Review of a minibinder against spheroidene monooxygenase

The binder covered a largely hydrophobic surface of spheroidene monooxygenase from Flavobacteriales, where helices and loops presented aromatic and aliphatic side chains beside a few basic ones.

Target sequence: MITTISFFKYSSNKFWAFTQMSEAHKYFKNNDNVKFYKLLGTGAGNGFLVPDLSTYALLAVWNSKKNAVNFLQESEHSASIRKKAKSRKDFYLKPIQTNGLWDNQNPFKEGIVKHNMNDKIAIITRGKIRLRKQIDFWLNVPKASNAIKNAKGVEFYKGIGELPFLAQATFSIWKNFEAVKSFAYDSKAHSEIIKKTRKRNWYSEDMFTRFIITNVTEKIFNE

Starting binder, 63 residues: MTKKEENLIFLAPIAQSLLAYIDEGEDDEEIIEFAEFLFPSLFGSGKKDGRAFAEFLIKRKRQ

The binder's first helix ran from target Phe15 and Phe18 across the loop bearing Pro164 and Phe165. Its second helix lay along target Leu131, Ile135, Trp138 and Leu139. All structures and binding effects here were predicted, and experiments might show otherwise. Each variant made substitutions in the baseline, the best binder up to that point.

Variant 1. Glutamate 30 to aspartate shortened a second-helix side chain that lay against target Leu131 and formed a salt bridge with Arg132. The variant came out about level in the prediction and was not kept. Asp30 made the same contacts, suggesting that either acid could reach the arginine.

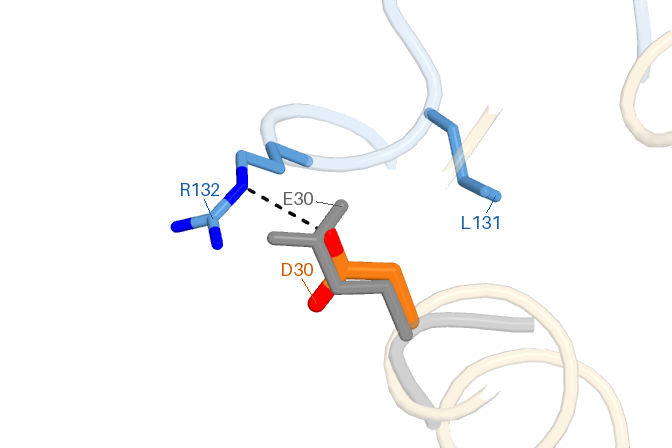
Glutamate 30 to aspartate, with the old side chain gray, the new one orange, and target Leu131 and Arg132 blue. Throughout, dashed lines are the polar contacts of just the one model drawn; some don't hold up in repeat predictions, and the text doesn't count them.

Variant 2. Isoleucine 9 to leucine reshaped a first-helix residue resting on target Phe15, Phe18 and Leu53. This design was expected to be a stronger binder and became the baseline. Leu9 kept those partners and added target Lys14. Binder Phe10 reached target Val50, while binder Met1 and Glu5 left target Phe15. Moving the branch away from the backbone may have let the helix settle better.

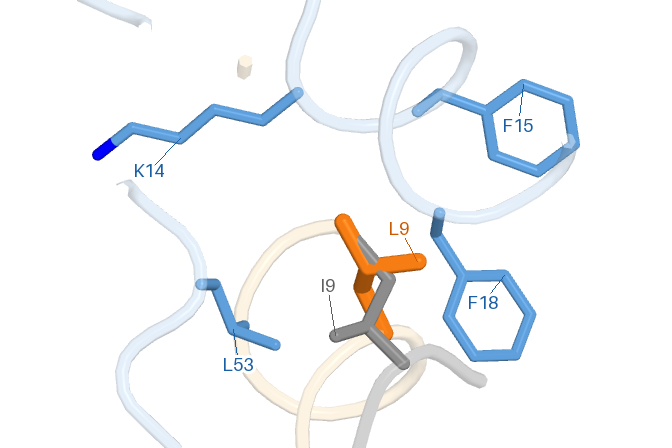
Isoleucine 9 to leucine, beside target Lys14, Phe15, Phe18 and Leu53.

Variant 3. Serine 17 to phenylalanine came with aspartate 27, glutamate 30 and phenylalanine 37 each to tyrosine. Ser17 had hydrogen-bonded to the target's Pro164 backbone, and Asp27 had grazed Leu131. Glu30 had paired with target Arg132, and Phe37 had covered Ile135, Trp138 and Leu139. By the model, the variant was far less likely to bind. It could not be placed reliably; crowding at position 17 was one possible cause.

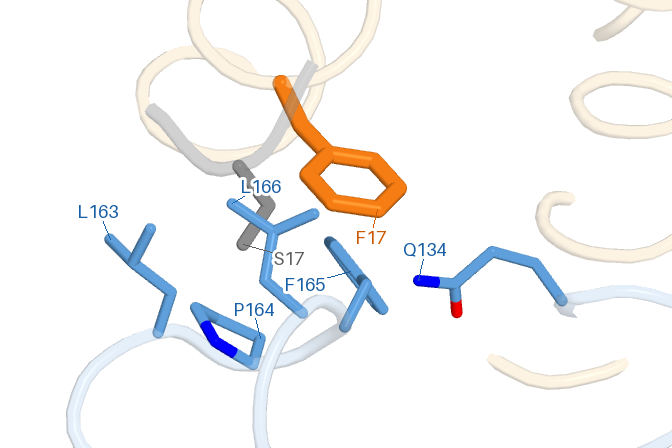
Serine 17 to phenylalanine, near target Gln134, Pro164 and Phe165.

Variant 4. The substitutions were glutamate 6 to leucine, leucine 9 to phenylalanine, phenylalanine 10 to tyrosine and serine 41 to histidine. On the target, Glu6 had brushed Leu53, Leu9 had met the Phe15 patch, Phe10 had covered Val50, Pro51 and Leu53, and Ser41 had touched Trp138. The prediction put this variant far behind. No dependable complex emerged, so overfilling at positions 9 and 10 remained a guess.

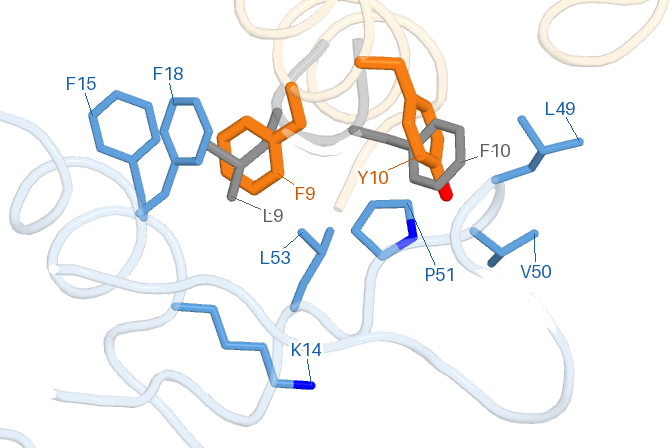
Leucine 9 to phenylalanine and phenylalanine 10 to tyrosine, with target Phe15, Phe18, Val50 and Leu53.

Variant 5. Phenylalanine 10 to tyrosine was combined with alanine 20 to proline and serine 41 to arginine. The old residues had, respectively, covered the target's Val50 loop, grazed its Leu163 and Leu166, and touched its Trp138. A much weaker binder was expected. Its position on the target was uncertain. Proline, lacking a backbone hydrogen-bond donor, may have disrupted the first helix, though it was not tested alone.

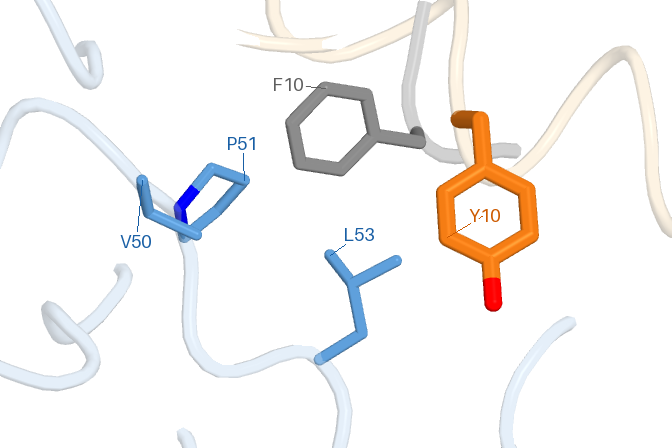
Phenylalanine 10 to tyrosine, beside target Val50, Pro51 and Leu53.

Variant 6. This variant changed alanine 12 to arginine, isoleucine 31 to alanine, phenylalanine 37 to tyrosine and leucine 42 to valine. Their target partners had been, in order, Phe18, Leu131 (faintly), the patch from Ile135 to Leu139, and Val50 with Trp138. It came out far behind in the prediction. There were no trustworthy contacts to explain why, although every substitution made a nonpolar side chain smaller or more polar.

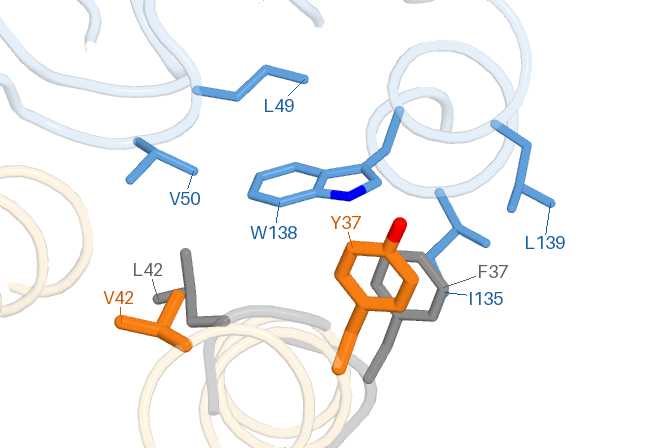
Phenylalanine 37 to tyrosine and leucine 42 to valine, overlaid on the baseline pose near target Val50, Ile135, Trp138 and Leu139.

Variant 7. Glutamate 26 to aspartate shortened a residue that leaned on target Leu131 from the loop between the first two helices. The model judged binding less likely. Asp26 still touched Leu131, but binder Leu18 and Tyr21 lost their packing against target Phe165, perhaps through a small shift of the first helix.

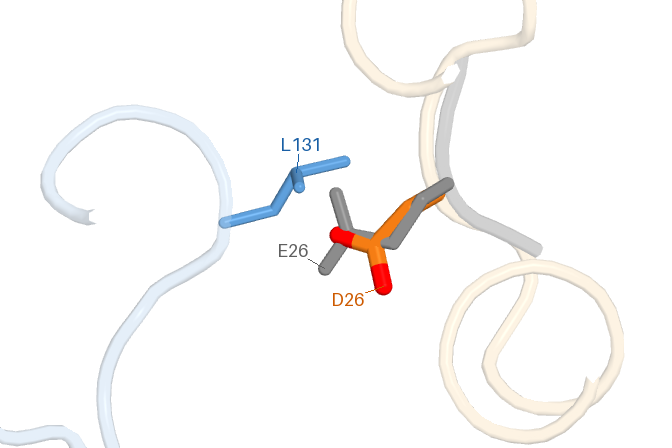
Glutamate 26 to aspartate, next to target Leu131.

Variant 8. Leucine 9 to glutamine, proline 13 to tryptophan, isoleucine 14 to phenylalanine and aspartate 23 to glutamate all fell in the first helix. Leu9 had met the target's Phe15 patch, Pro13 its Phe18, Pro51 and Pro164, and Ile14 its Phe165; Asp23 had no regular partner. The result was expected to be a weaker binder. Trp13 reached further, to target Met21, Phe48 and Tyr56 among others, but binder Ser17, Leu18 and Tyr21 came off target Phe165. The large ring may have propped the helix up, or polar Gln9 may have suited its oily surroundings poorly.

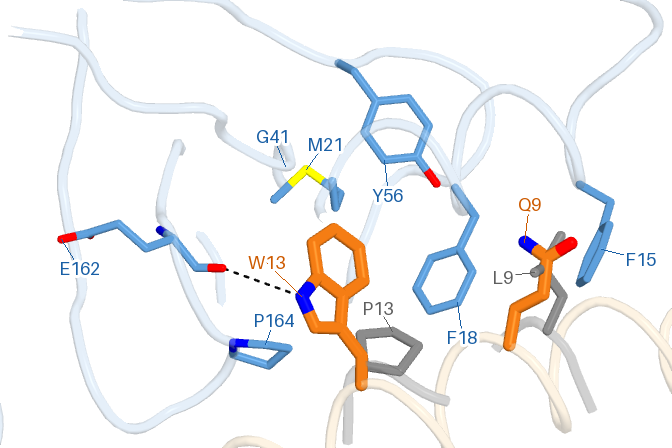
Proline 13 to tryptophan and leucine 9 to glutamine, among target Phe15, Phe18, Met21, Tyr56 and Pro164.

Variant 9. Glutamate 26 to valine placed a branched, nonpolar side chain at the loop contact with target Leu131. In the prediction it came out behind. Val26 kept that contact, but binder Leu18 and Tyr21 lost packing against target Phe165, and Tyr21 also against Gln134. Since aspartate had behaved similarly, glutamate's length may have mattered more than its charge.

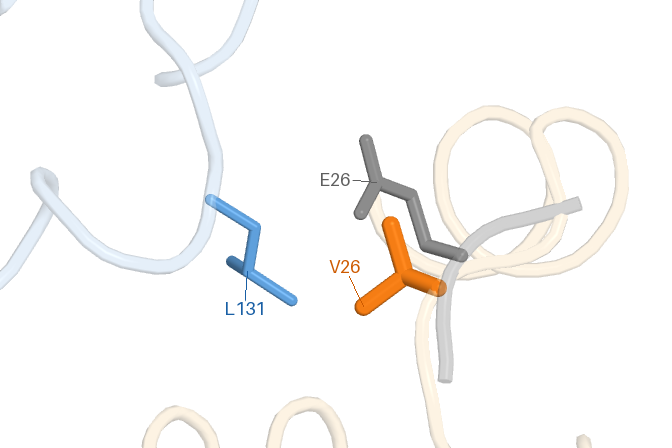
Glutamate 26 to valine, next to target Leu131.

Variant 10. Proline 13 to leucine joined glutamate 24 to glutamine and glutamate 26 to aspartate. Pro13 had sat among target Phe18, Pro51 and Pro164, Glu24 had formed a salt bridge with target Lys128, and Glu26 had touched Leu131. The variant came out ahead in the prediction, and all three substitutions entered the baseline. Leu13 and Asp26 kept the old partners, Gln24 lost the bridge, and binder Gln16 and Ala20 settled onto target Leu163 and Leu166. Replacing a mid-helix proline was the likeliest benefit, though no variant isolated it.

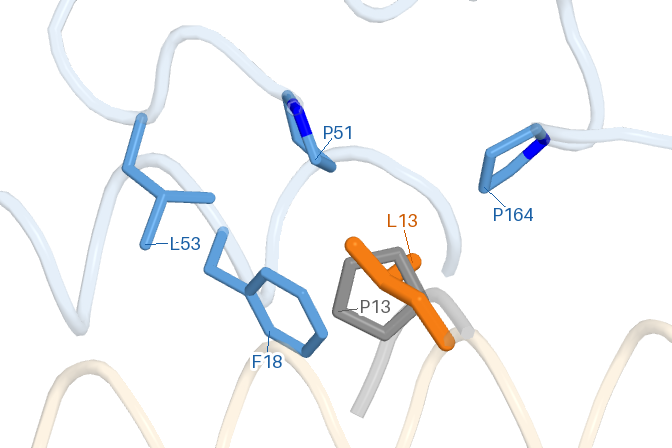
Proline 13 to leucine, among target Phe18, Pro51, Leu53 and Pro164.

Variant 11. The changes were phenylalanine 10 to aspartate, glutamate 33 to lysine, leucine 38 to methionine and serine 41 to asparagine. Phe10 had covered the target's Val50 loop, which Ser41 skimmed; Glu33 had grazed target Ile135, and Leu38 had met Phe165. Binding became far less likely, by the model. Asp10 hardly reached the loop and Asn41 lost touch, while Lys33 and Met38 behaved much like their predecessors. Trading an aromatic ring for a charge on a nonpolar patch probably contributed.

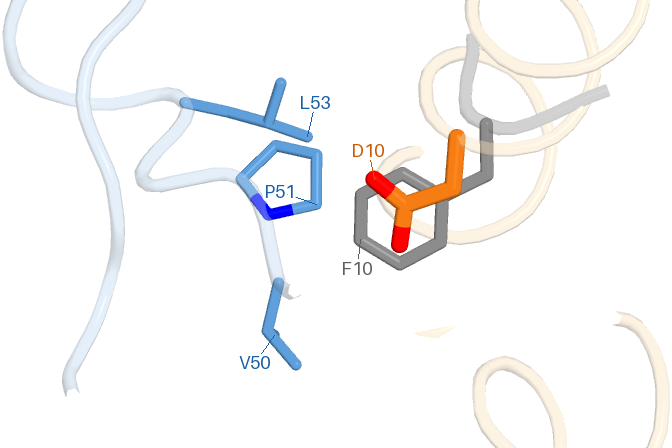
Phenylalanine 10 to aspartate, beside target Val50, Pro51 and Leu53.

Variant 12. Glutamate 6 to arginine and glutamate 30 to aspartate came with glycine 50 and lysine 61 each to alanine. Glu6 had touched target Leu53, and Glu30 target Leu131 and Arg132; the other two lay in the third helix, off the interface. This variant was more likely to bind, by the model, and became the baseline. Arg6 stayed on Leu53, Asp30 formed a salt bridge with Arg132, and binder Gln24 hydrogen-bonded to target Lys128. Binder Glu33 and Leu38 also gained target Ile135 and Trp138. Asp30 alone had earlier been neutral, so other effects, such as Ala50 steadying its helix, may have helped.

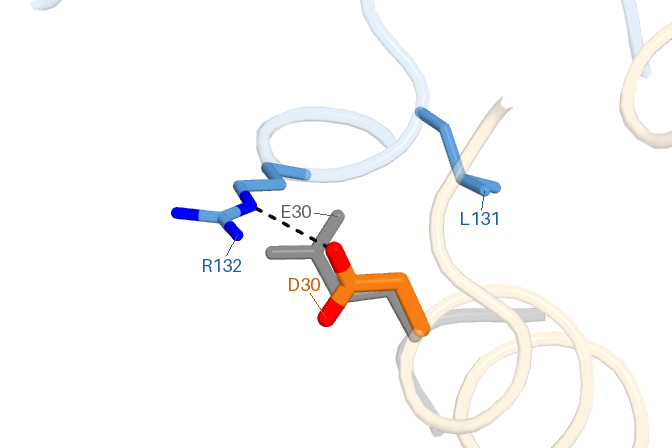
Glutamate 30 to aspartate, with target Leu131 and Arg132.

Variant 13. Leucine 42 to methionine lengthened a second-helix residue that rested on target Val50 and Phe165. The expectation was a weaker binder. Met42 kept Phe165 but exchanged Val50 for Trp138. Leucine's compact branch may have fitted this gap better than a flexible chain.

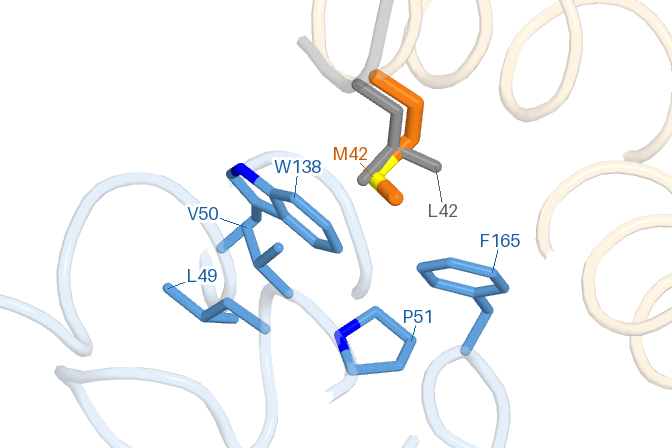
Leucine 42 to methionine, among target Val50, Trp138 and Phe165.

Variant 14. Leucine 9 to isoleucine accompanied phenylalanine 10 to tyrosine and arginine 60 to lysine. Leu9 had contacted target Phe15, Phe18 and Leu53, and Phe10 target Val50, Pro51 and Leu53; Arg60 had no lasting contact. The variant fell behind in the prediction. Ile9 kept its partners, but Tyr10 retained only Pro51, and the second helix lost some packing against target Trp138 and Leu139. Both the added hydroxyl and the reversal of variant 2 were plausible causes.

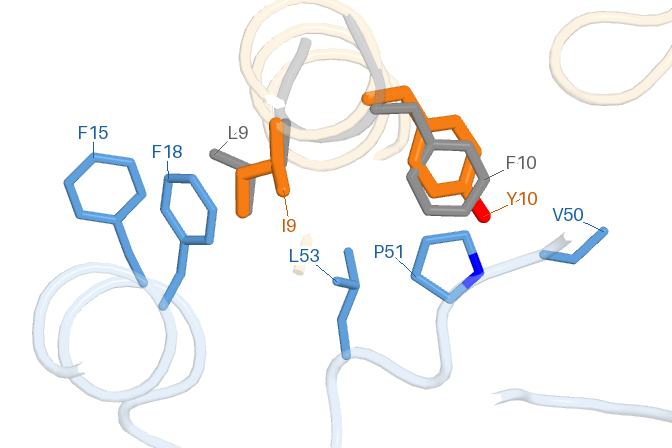
Leucine 9 to isoleucine and phenylalanine 10 to tyrosine, with target Phe15, Phe18, Val50, Pro51 and Leu53.

Variant 15. Phenylalanine 37 to arginine replaced the ring lying across target Ile135, Trp138 and Leu139. This was expected to be a far weaker binder. Arg37 held only Ile135, and binder Phe10 slipped off target Val50. As the sole substitution, it suggested that this hydrophobic patch needed a broad, nonpolar cover.

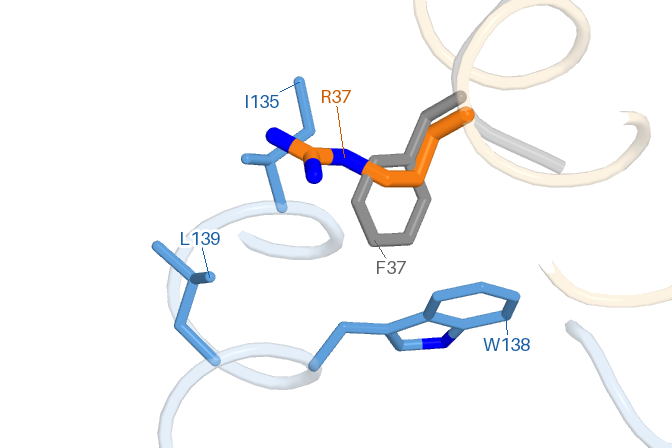
Phenylalanine 37 to arginine, beside target Ile135, Trp138 and Leu139.

Variant 16. Alanine 12 to leucine, tyrosine 21 to leucine and glutamate 33 to methionine were made together. Ala12 had grazed target Phe18, and Glu33 had met Ile135. Tyr21 had lain on target Leu131 and Leu166 while hydrogen-bonding to Gln134 and the backbones of Ile129 and Phe165. The prediction placed the variant far behind. Leu12 gained packing against target Phe15 and Phe18, Met33 scarcely reached Ile135, and Leu21 kept only the nonpolar contacts. Losing tyrosine's hydrogen bonds was a likely cause, though not an isolated one.

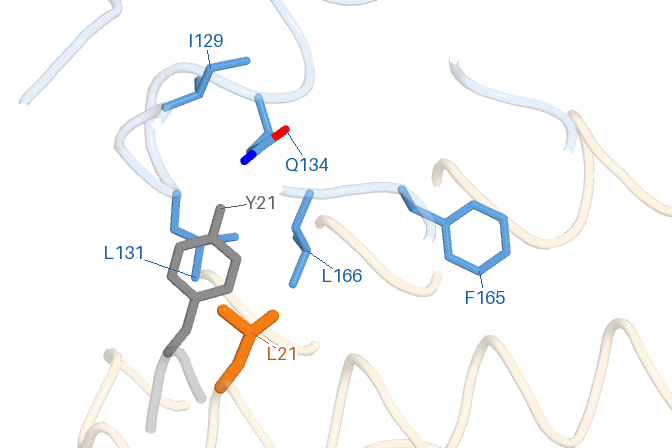
Tyrosine 21 to leucine, among target Ile129, Leu131, Gln134, Phe165 and Leu166.

The best design was variant 12, which came out far ahead of the start in the prediction. It carried Leu9 from variant 2; Leu13, Gln24 and Asp26 from variant 10; and its own Arg6, Asp30, Ala50 and Ala61.

Final sequence: MTKKERNLLFLALIAQSLLAYIDQGDDDEDIIEFAEFLFPSLFGSGKKDARAFAEFLIKRARQ

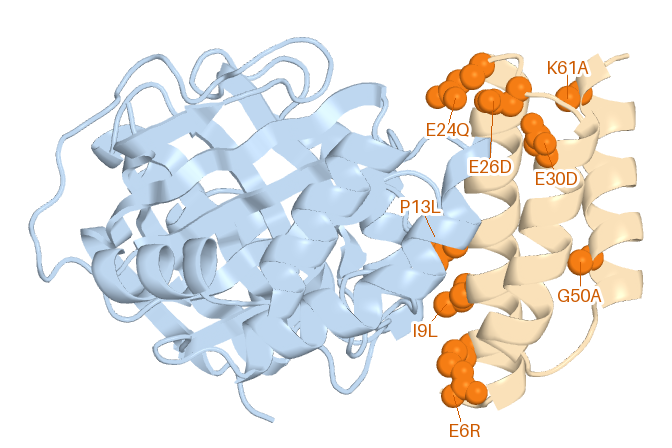
The final complex, with the target pale blue, the binder pale orange, and side chains that differ from the start as orange spheres.

The predictions favored two helices with well-fitted nonpolar faces. On the first, binder Leu9 and Leu13 met target Phe18, and binder Phe10 covered target Val50, Pro51 and Leu53. On the second, binder Phe37 covered the target's Trp138 patch, while binder Phe34, Leu38 and Leu42 gathered around target Phe165. The favored polar contacts were the hydrogen bonds of binder Tyr21, an acid at 30 facing target Arg132, and a polar side chain at 24 facing target Lys128.

Single substitutions argued against arginine at 37, methionine at 42 and shorter side chains at 26, although Asp26 survived in combination. On the less certain evidence of combined changes, the predictions also disfavored tyrosine or aspartate at 10, bulky rings at 13 or 17, proline within the first helix, and replacing Tyr21 or Ser41. Reaching more target residues did not by itself improve predicted binding.